Side-chain swaps in a minibinder against an oomycete DUF866 protein

The starting design was a helical minibinder of 94 residues, modelled against strands and loops of a DUF866 domain-containing protein from Oomycota. All structures and binding changes described here were computed, and none was measured experimentally.

Target sequence: MVLFVLYVKADLENVEKLEAPAFHQWCLDVKESNGDETRTGVFVSDEEALDVAGGRGEVHFLLKWPGANKQSQLTVVRDVKKLTRAVTESDSGEWVPFVGFECRGLEPYAWHPEGGYRVTSAGGTAVFDDVDLSDDWADYDGEAEQSVGVYQVEHKFV

Starting design: QKLSIEERREIKKKLLELAAETLEKAGVEEKAKEFRVLAALAEKGKLKGIRKVVKDLTEEQKEILRKALEEIRKKTKMKYVKTMVDNFLAIVSQ

Computed backbone of the complex, before any changes:
């Protein structure tokens, strides 16, 4: 089992917190660890709990590569002993360990943000659900009378 | 693709119902009933025990199921469905 951490960097405007809600669908491209196969656009979520042999533990994605004797697996890991967290206002422009993926036989190599994220405005006066981070995103906090935005989203796997 | 939790459960239910129909047409009625139980659990968000049901299938029965799942994977344009089929194919190939 190998842990891959998705790091996210974004420029924040009047954002207290950017997070992925419970059961978020992570759109990933994955590749075979010891081979040449890839699979693009897989949707993994901790809602998709799949039994492992022996009835202990769960994984969130299974794939048997062509010609492989064993299946590959992925598990979403959100709280790896304070290793991963939401992006907060002080994190603007900095790399944040956002979520982890424990893998065997495959490796994530690209993340396609898409929608489904939650943004809380500075001071907590507005909450925006189903935010799409595929491009720059902005909205308006009417109570605070200011714009709210998430821009220039970048990612890497470590 | 923005799928609600309920939509995800419905997709999983329908895939398990297709597995049941596939086995029923092949004359494997008792296993088809087991997959219908799994489909009902999927609808309620309580899906569990797929490996146990698949483990009891013969290799011929697994092959019939694998072919049906591969056909779905080829036809669908929904990434979520492709992912769920990949999960099931991995289990069937265990």
């Amino acid at each position: 089992m190998v842990l891959f951490v998705l790091y996210v960097k974004a420029d924040l405007e009047n954002v207290e917190k950017l997070e992925a809600p419970a059961f978020h669908q992570w759109c990933l491209d994955v590749k075979e660890s010891n081979g040449d196969e890839t699979r693009t656009g897989v949707f993994v979520s901790d809602e998709e709990a799949l039994d492992v042999a022996g009835g202990r533990g769960e994984v969130h994605f299974l794939l048997k590569w062509p010609g492989a004797n064993k299946q590959s697996q992925l598990t979403v890991v959100r709280d790896v002993k304070k290793l991963t967290r939401a992006v907060t206002e002080s994190d603007s422009g900095e790399w944040v360990p956002f979520v982890g993926f424990e893998c065997r036989g495959l490796e994530p190599y690209a993340w396609h943000p898409e929608g489904g994220y939650r943004v809380t405005s500075a001071g907590g006066t507005a909450v925006f659900d189903d935010v799409d981070l595929s491009d720059d995103w902005a909205d308006y906090d009417g109570e605070a009378e200011q714009s709210v935005g998430v821009y220039q989203v970048e990612h890497k796997f470590v | 693709q923005k799928l609600s939790i309920e939509e995800r459960r419905e997709i999983k239910k329908k895939l398990l119902e297709l597995a049941a129909e596939t086995l029923e047409k092949a004359g494997v009625e008792e296993k088809a009933k087991e997959f219908r139980v799994l489909a009902a659990l999927a609808e309620k968000g309580k899906l569990k025990g797929i490996r146990k049901v698949v483990k009891d299938l013969t290799e011929e029965q697994k092959e019939i199921l694998r072919k049906a799942l591969e056909e779905i994977r080829k036809k669908t344009k929904m990434k979520y469905v492709k992912t769920m089929v990949d999960n099931f194919l991995a289990i069937v190939s265990q």

The binder's fifth helix lay across the target strands carrying F43, F61, L62 and L63. Its first helix presented basic side chains to target E47 and E48, and binder R51, on the third helix, reached the loop around target D51. Below, residues belong to the binder unless marked as the target's. Each variant was built on and compared with the incumbent, the best design up to that point.

The first variant combined K2->A, G49->H and A90->Q. K2 had formed a salt bridge with target D130, G49 had grazed target D51, and A90 had rested against target L62 and L63. Predicted binding was much weaker, and no reliable pose emerged. A lost charge pair or crowding by the larger side chains could have been responsible.

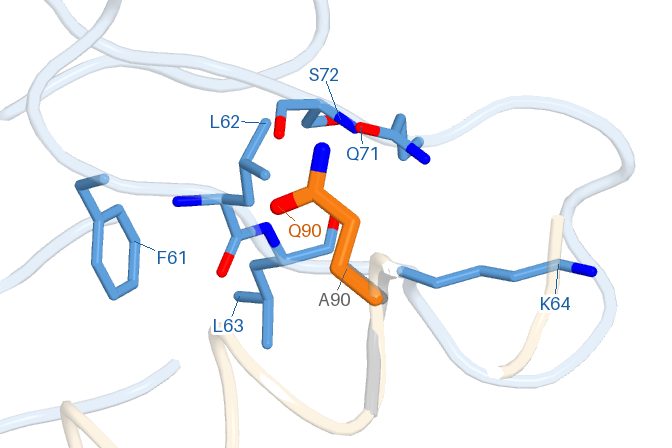
A90->Q overlaid on the starting pose near target L62, L63 and Q71, with the old side chain gray, the new one orange and target residues blue. Throughout, dashed lines are the polar contacts of just the one model drawn; a bond that most other predictions lack is treated as absent in the text.

D86->L replaced a fifth-helix aspartate that paired with target R39 and lay against target L63. Predicted affinity fell sharply. The variant could not be placed with confidence, but the result suggested that a hydrophobic side chain was no substitute for a carboxylate beside the arginine.

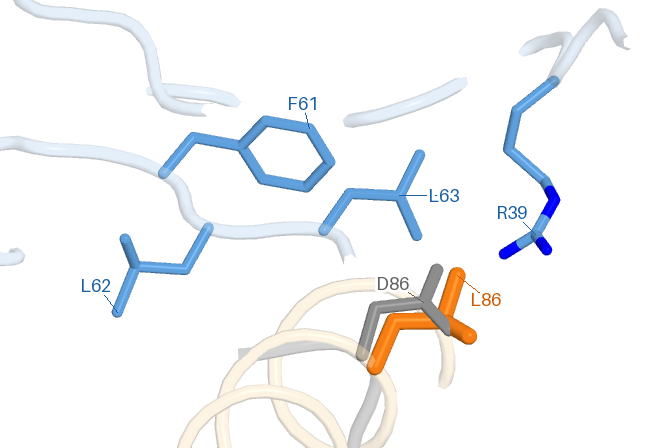
D86->L overlaid on the starting pose beside target R39 and L63.

R51->K changed an arginine that touched target V52 and hydrogen-bonded to target Q71 and the backbone of target D51. The result was a large predicted loss, with no dependable pose. Lysine may have kept the cost of confining a long, charged side chain without reproducing arginine's hydrogen bonds.

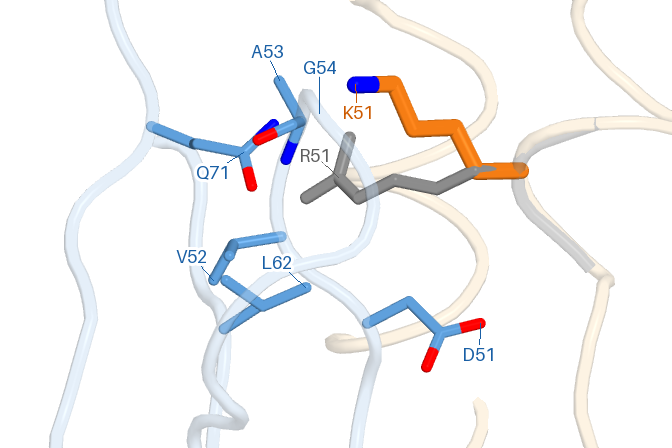
R51->K overlaid on the starting pose near target D51, V52 and Q71.

K12->R and M84->Q were tried together. K12, on the first helix, had formed salt bridges with target E47 and E48, while M84 had leaned on target E48 from the fifth. The modelled interaction became much weaker and its geometry uncertain. Preserving the charge at position 12 was not enough in this pairing, although either swap could have caused the loss.

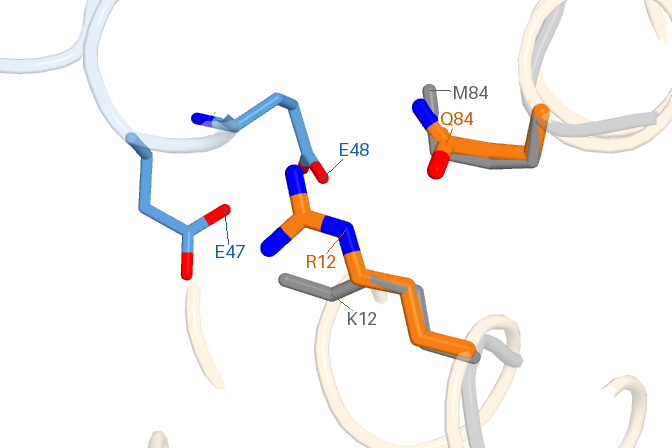
K12->R and M84->Q overlaid on the starting pose beside target E47 and E48.

Y80->V removed a fifth-helix tyrosine that contacted target F43 and E48 and hydrogen-bonded to the latter. The swap was predicted to weaken binding greatly. No trustworthy pose was available, but valine is short, lacks a hydroxyl and suits helices poorly, any of which might have mattered.

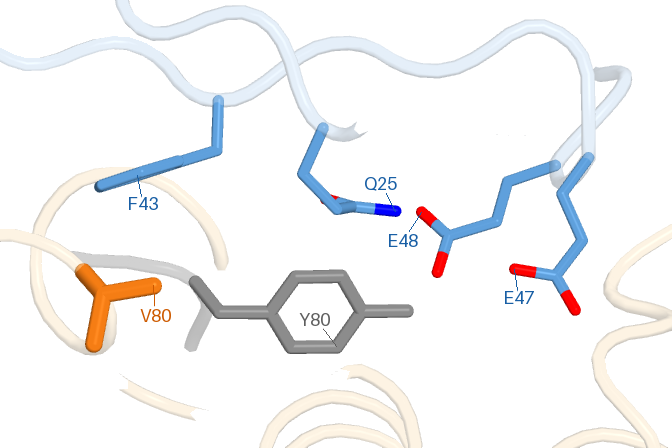
Y80->V with target F43, E47 and E48.

Another variant paired K12->L with Y80->M, exchanging the lysine that bridged target E47 and E48 and the ring that met target F43 and E48. Predicted affinity dropped steeply, leaving the binding mode unresolved. Neither replacement could offer target E48 a charge or a good hydrogen bond, a plausible cost that could not be divided between them.

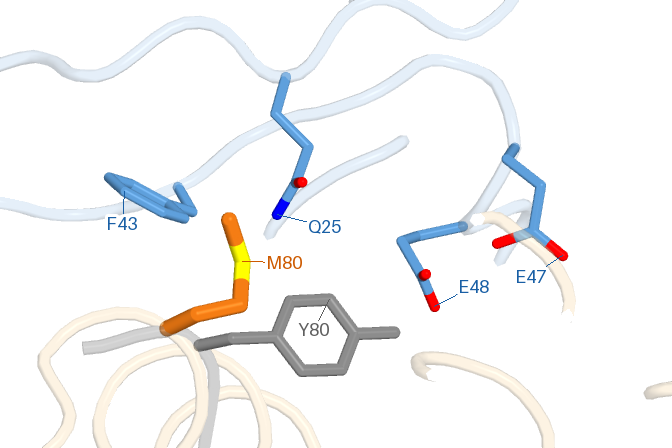
Y80->M overlaid on the starting pose near target F43 and E48.

Q1->F and R8->Q altered the amino-terminal region. The backbone of Q1 had hydrogen-bonded to target E114, and R8 to target Q25, S45 and the backbone of F23. A large predicted loss followed, without a credible pose. Because the Q1 contact used the main chain, shortening R8 seemed the likelier cause, though it was not tested alone.

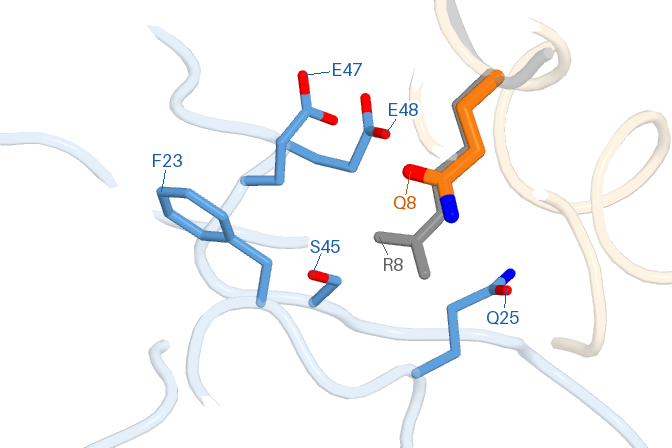
R8->Q overlaid on the starting pose near target F23, Q25 and S45.

With the starting design still the incumbent, R51->V was combined with R73->Q. R51 had contacted target D51, V52 and Q71, and R73, on the fourth helix, had lain against target R39. Predicted binding was much stronger, and this variant became the incumbent. V51 nestled against target D51 and A53, while Q73 only brushed target R39. Relief of repulsion between the arginines probably helped, and compact valine may have suited the loop, but the two effects were not separated.

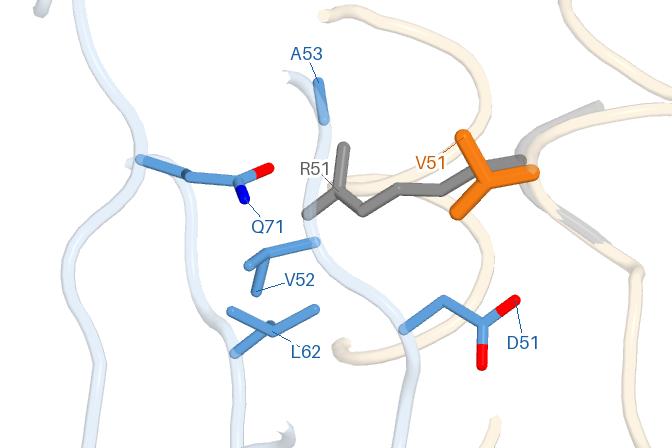
R51->V beside target D51, V52 and A53.

K79->H, N87->D and Q94->I came next. K79 had touched target G41 and F43 and paired with target E114. N87 had contacted target L50 and F61 and hydrogen-bonded to the backbone of target L62, as Q94 had to that of target A53. The modelled interaction weakened greatly, and no pose could be trusted. Among several possible causes, aspartate lacks the amide with which asparagine can donate a hydrogen bond to a strand.

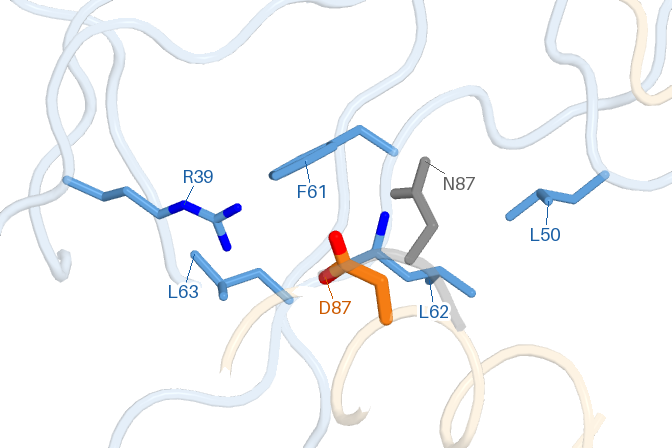
N87->D among target L50, F61 and L62.

Y80->F and D86->S changed the tyrosine hydrogen-bonded to target E48 and the aspartate paired with target R39. Predicted affinity fell far below the incumbent's. The new contacts could not be assigned, but keeping an aromatic ring for target F43 was evidently insufficient once both the tyrosine hydroxyl and the carboxylate were gone.

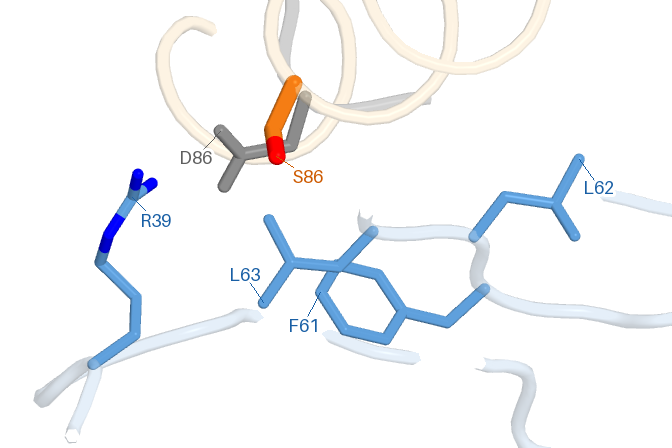
D86->S overlaid on the incumbent's pose beside target R39 and L63.

F88->L altered a fifth-helix residue that had no consistent contact with the target. It gave a predicted gain and was carried forward. L88 made no lasting contact either, but elsewhere I5 now met target E47, L47 met target L50 and K48 met target D51, while Q94 lost its hydrogen bond to target A53. The effect was presumably indirect, perhaps a change in how the binder's helices settled against each other.

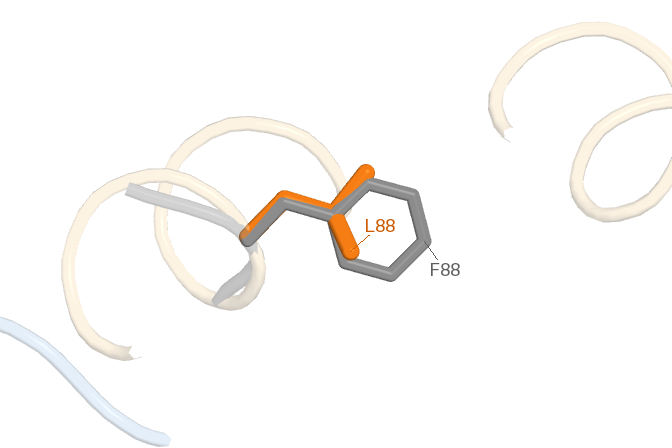
F88->L, with no target residue near enough to be drawn.

V51->N exchanged the valine lying against target D51 and A53 for a small amide. Predicted binding was weaker, so the incumbent stood. N51 touched target D51 and hydrogen-bonded to its backbone but did not reach target A53. L47 also lost target L50, and K48 lost target D51 and E58. The added hydrogen bond apparently did not repay the contacts given up around it.

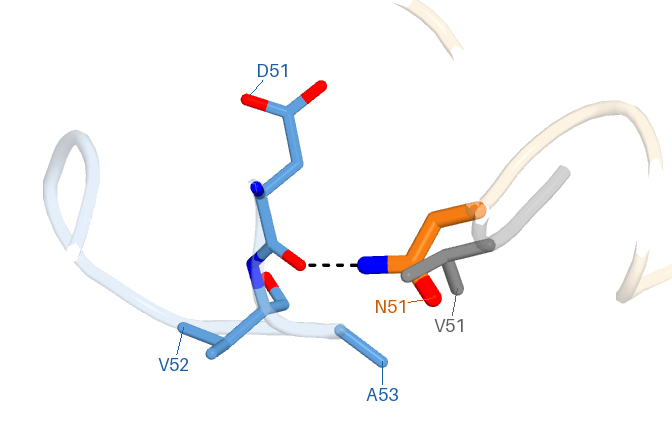
V51->N beside target D51, V52 and A53.

Q73->R was then paired with K79->N. Q73 had scarcely reached target R39, whereas K79 had engaged target G41, F43 and E114. Together the swaps were predicted to weaken binding substantially. R73 again pressed a positive charge against target R39, and N79 kept only target G41. K2 also lost target G115, and the backbone of A90 lost its bond to target Q71. Renewed repulsion and the missing salt bridge could both have contributed.

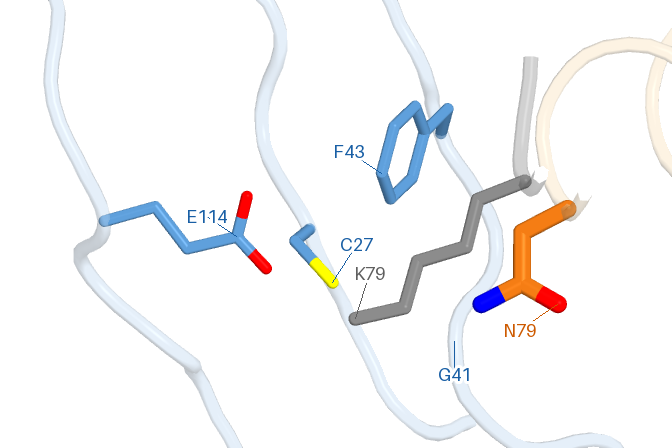
K79->N near target G41, F43 and E114.

R8->I, K48->N and K79->H spanned three parts of the interface. R8 had contacted target F23, Q25 and S45, the loop residue K48 had touched target D51 and paired with target E58, and K79 had paired with target E114. Predicted affinity fell heavily, with no reliable placement of the binder. Removing so much positive charge opposite an acidic surface was a possible cause, but no single swap could be blamed.

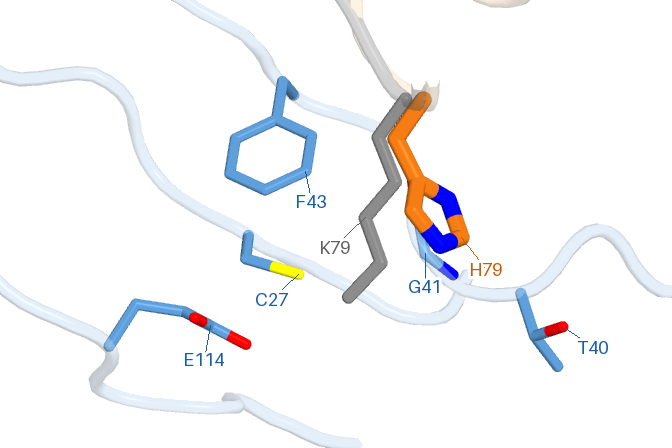
K79->H near target G41, F43 and E114.

V51->N, K79->N and M84->K were combined. V51 had touched target D51 and A53, K79 had met target G41, F43 and E114, and M84 had rested on target E48. The modelled interaction got stronger, and all three swaps entered the incumbent. K84 formed a salt bridge with target E48, N51 bonded to the backbone of target D51, and N79 contacted target G41 and F43. R8 gained a salt bridge with target E47, although K2, L3 and I5 each lost a contact. Since V51->N alone had been unfavorable and K79->N had appeared in a losing pair, the new charge at position 84 was the most plausible contributor, but it was never isolated.

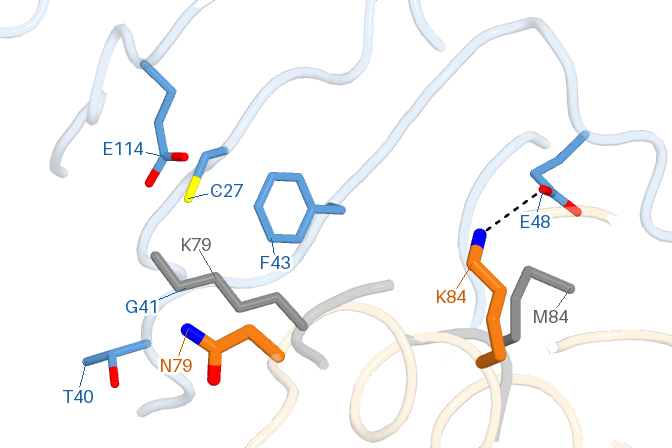
K79->N and M84->K with target G41, F43, E48 and E114.

K12->V, K84->E and S93->N replaced both lysines paired with target E48 and a serine whose backbone bonded to target K64. The predicted loss was large, and the pose was left in doubt. Target E48 would have lost its positive partners and faced another carboxylate, a likely explanation even though a role for position 93 could not be excluded.

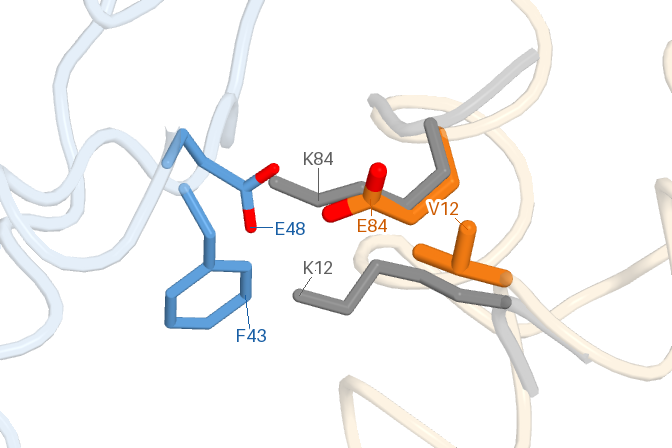
K84->E and K12->V overlaid on the incumbent's pose near target F43 and E48.

D86->G removed the side chain that paired with target R39 and touched target L63. Predicted binding was far weaker. G86 held no stable contact, and the binder shifted. K2 picked up target D132 and N51 the backbone of target A49, but R8 and K48 lost their salt bridges and A90 left target L63. As with leucine and serine here, the missing carboxylate offered an explanation, and glycine may also have loosened the helix.

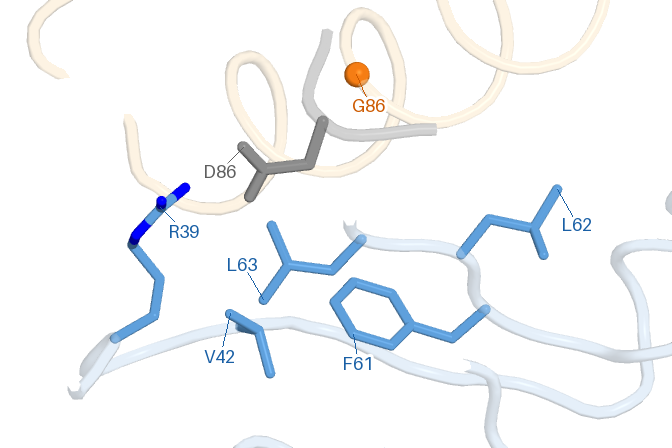
D86->G beside target R39, F61 and L63.

K48->E and A90->L changed the lysine paired with target E58 and the alanine that sat against target L62 and L63, its backbone bonded to target Q71. Predicted affinity fell, and the incumbent was kept. The new glutamate found no steady partner, while L90 retained target L62 and L63 without the backbone bond. The pose moved, adding contacts for K2, I5 and N51 but parting D86 from target L63 and I91 from target L62, and breaking the salt bridge between R8 and target E47. Charge reversal, added bulk or both may have displaced the binder.

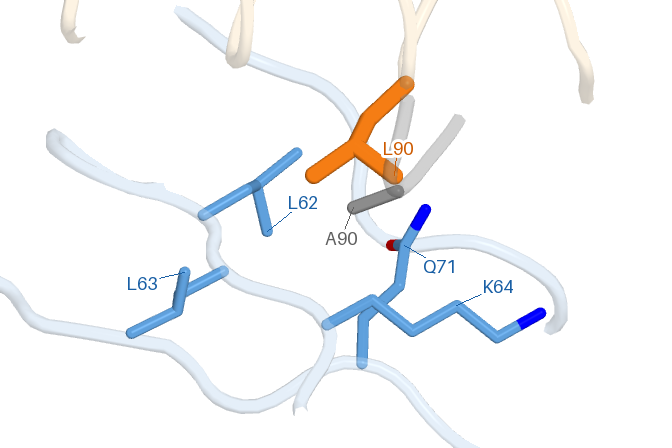
A90->L among target L62, L63, K64 and Q71.

The best design overall was the variant that introduced V51->N, K79->N and M84->K. Relative to the start it carried R51->N, R73->Q, K79->N, M84->K and F88->L. Its predicted binding was much stronger than the starting design's, and its interface was modelled with confidence.

Final design: QKLSIEERREIKKKLLELAAETLEKAGVEEKAKEFRVLAALAEKGKLKGINKVVKDLTEEQKEILRKALEEIQKKTKMNYVKTKVDNLLAIVSQ

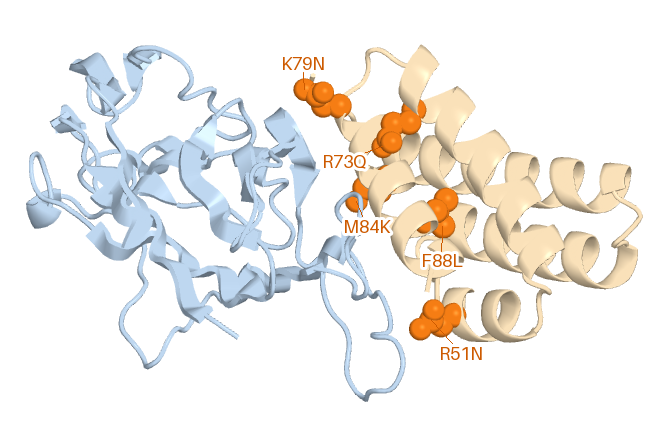
The final complex, with the target pale blue, the binder pale orange and side chains that differ from the start as orange spheres.

Taken together, the predictions favored a helix laid across the target's strands, with Y80 and T83 on target F43, T83 and N87 hydrogen-bonded to the strand backbones, and A90 and I91 against target L62. Single swaps most clearly supported aspartate at position 86, opposite target R39, and tyrosine over valine at position 80. Support for asparagine at 87 and a small residue at 90 came only from combined swaps. At position 51, valine outperformed asparagine in a direct comparison and lysine did far worse than arginine, while away from the contact surface leucine was preferred to phenylalanine at 88.

Around that helix, the predictions favored matching the target's charges, though mostly on the evidence of combined swaps: basic residues at 8, 12 and 84 facing target E47 and E48, lysine at 48 facing target E58, and a neutral residue at 73. They argued against placing positive charge beside target R39, putting carboxylates opposite target E48 or E58, and giving up the aspartate at 86.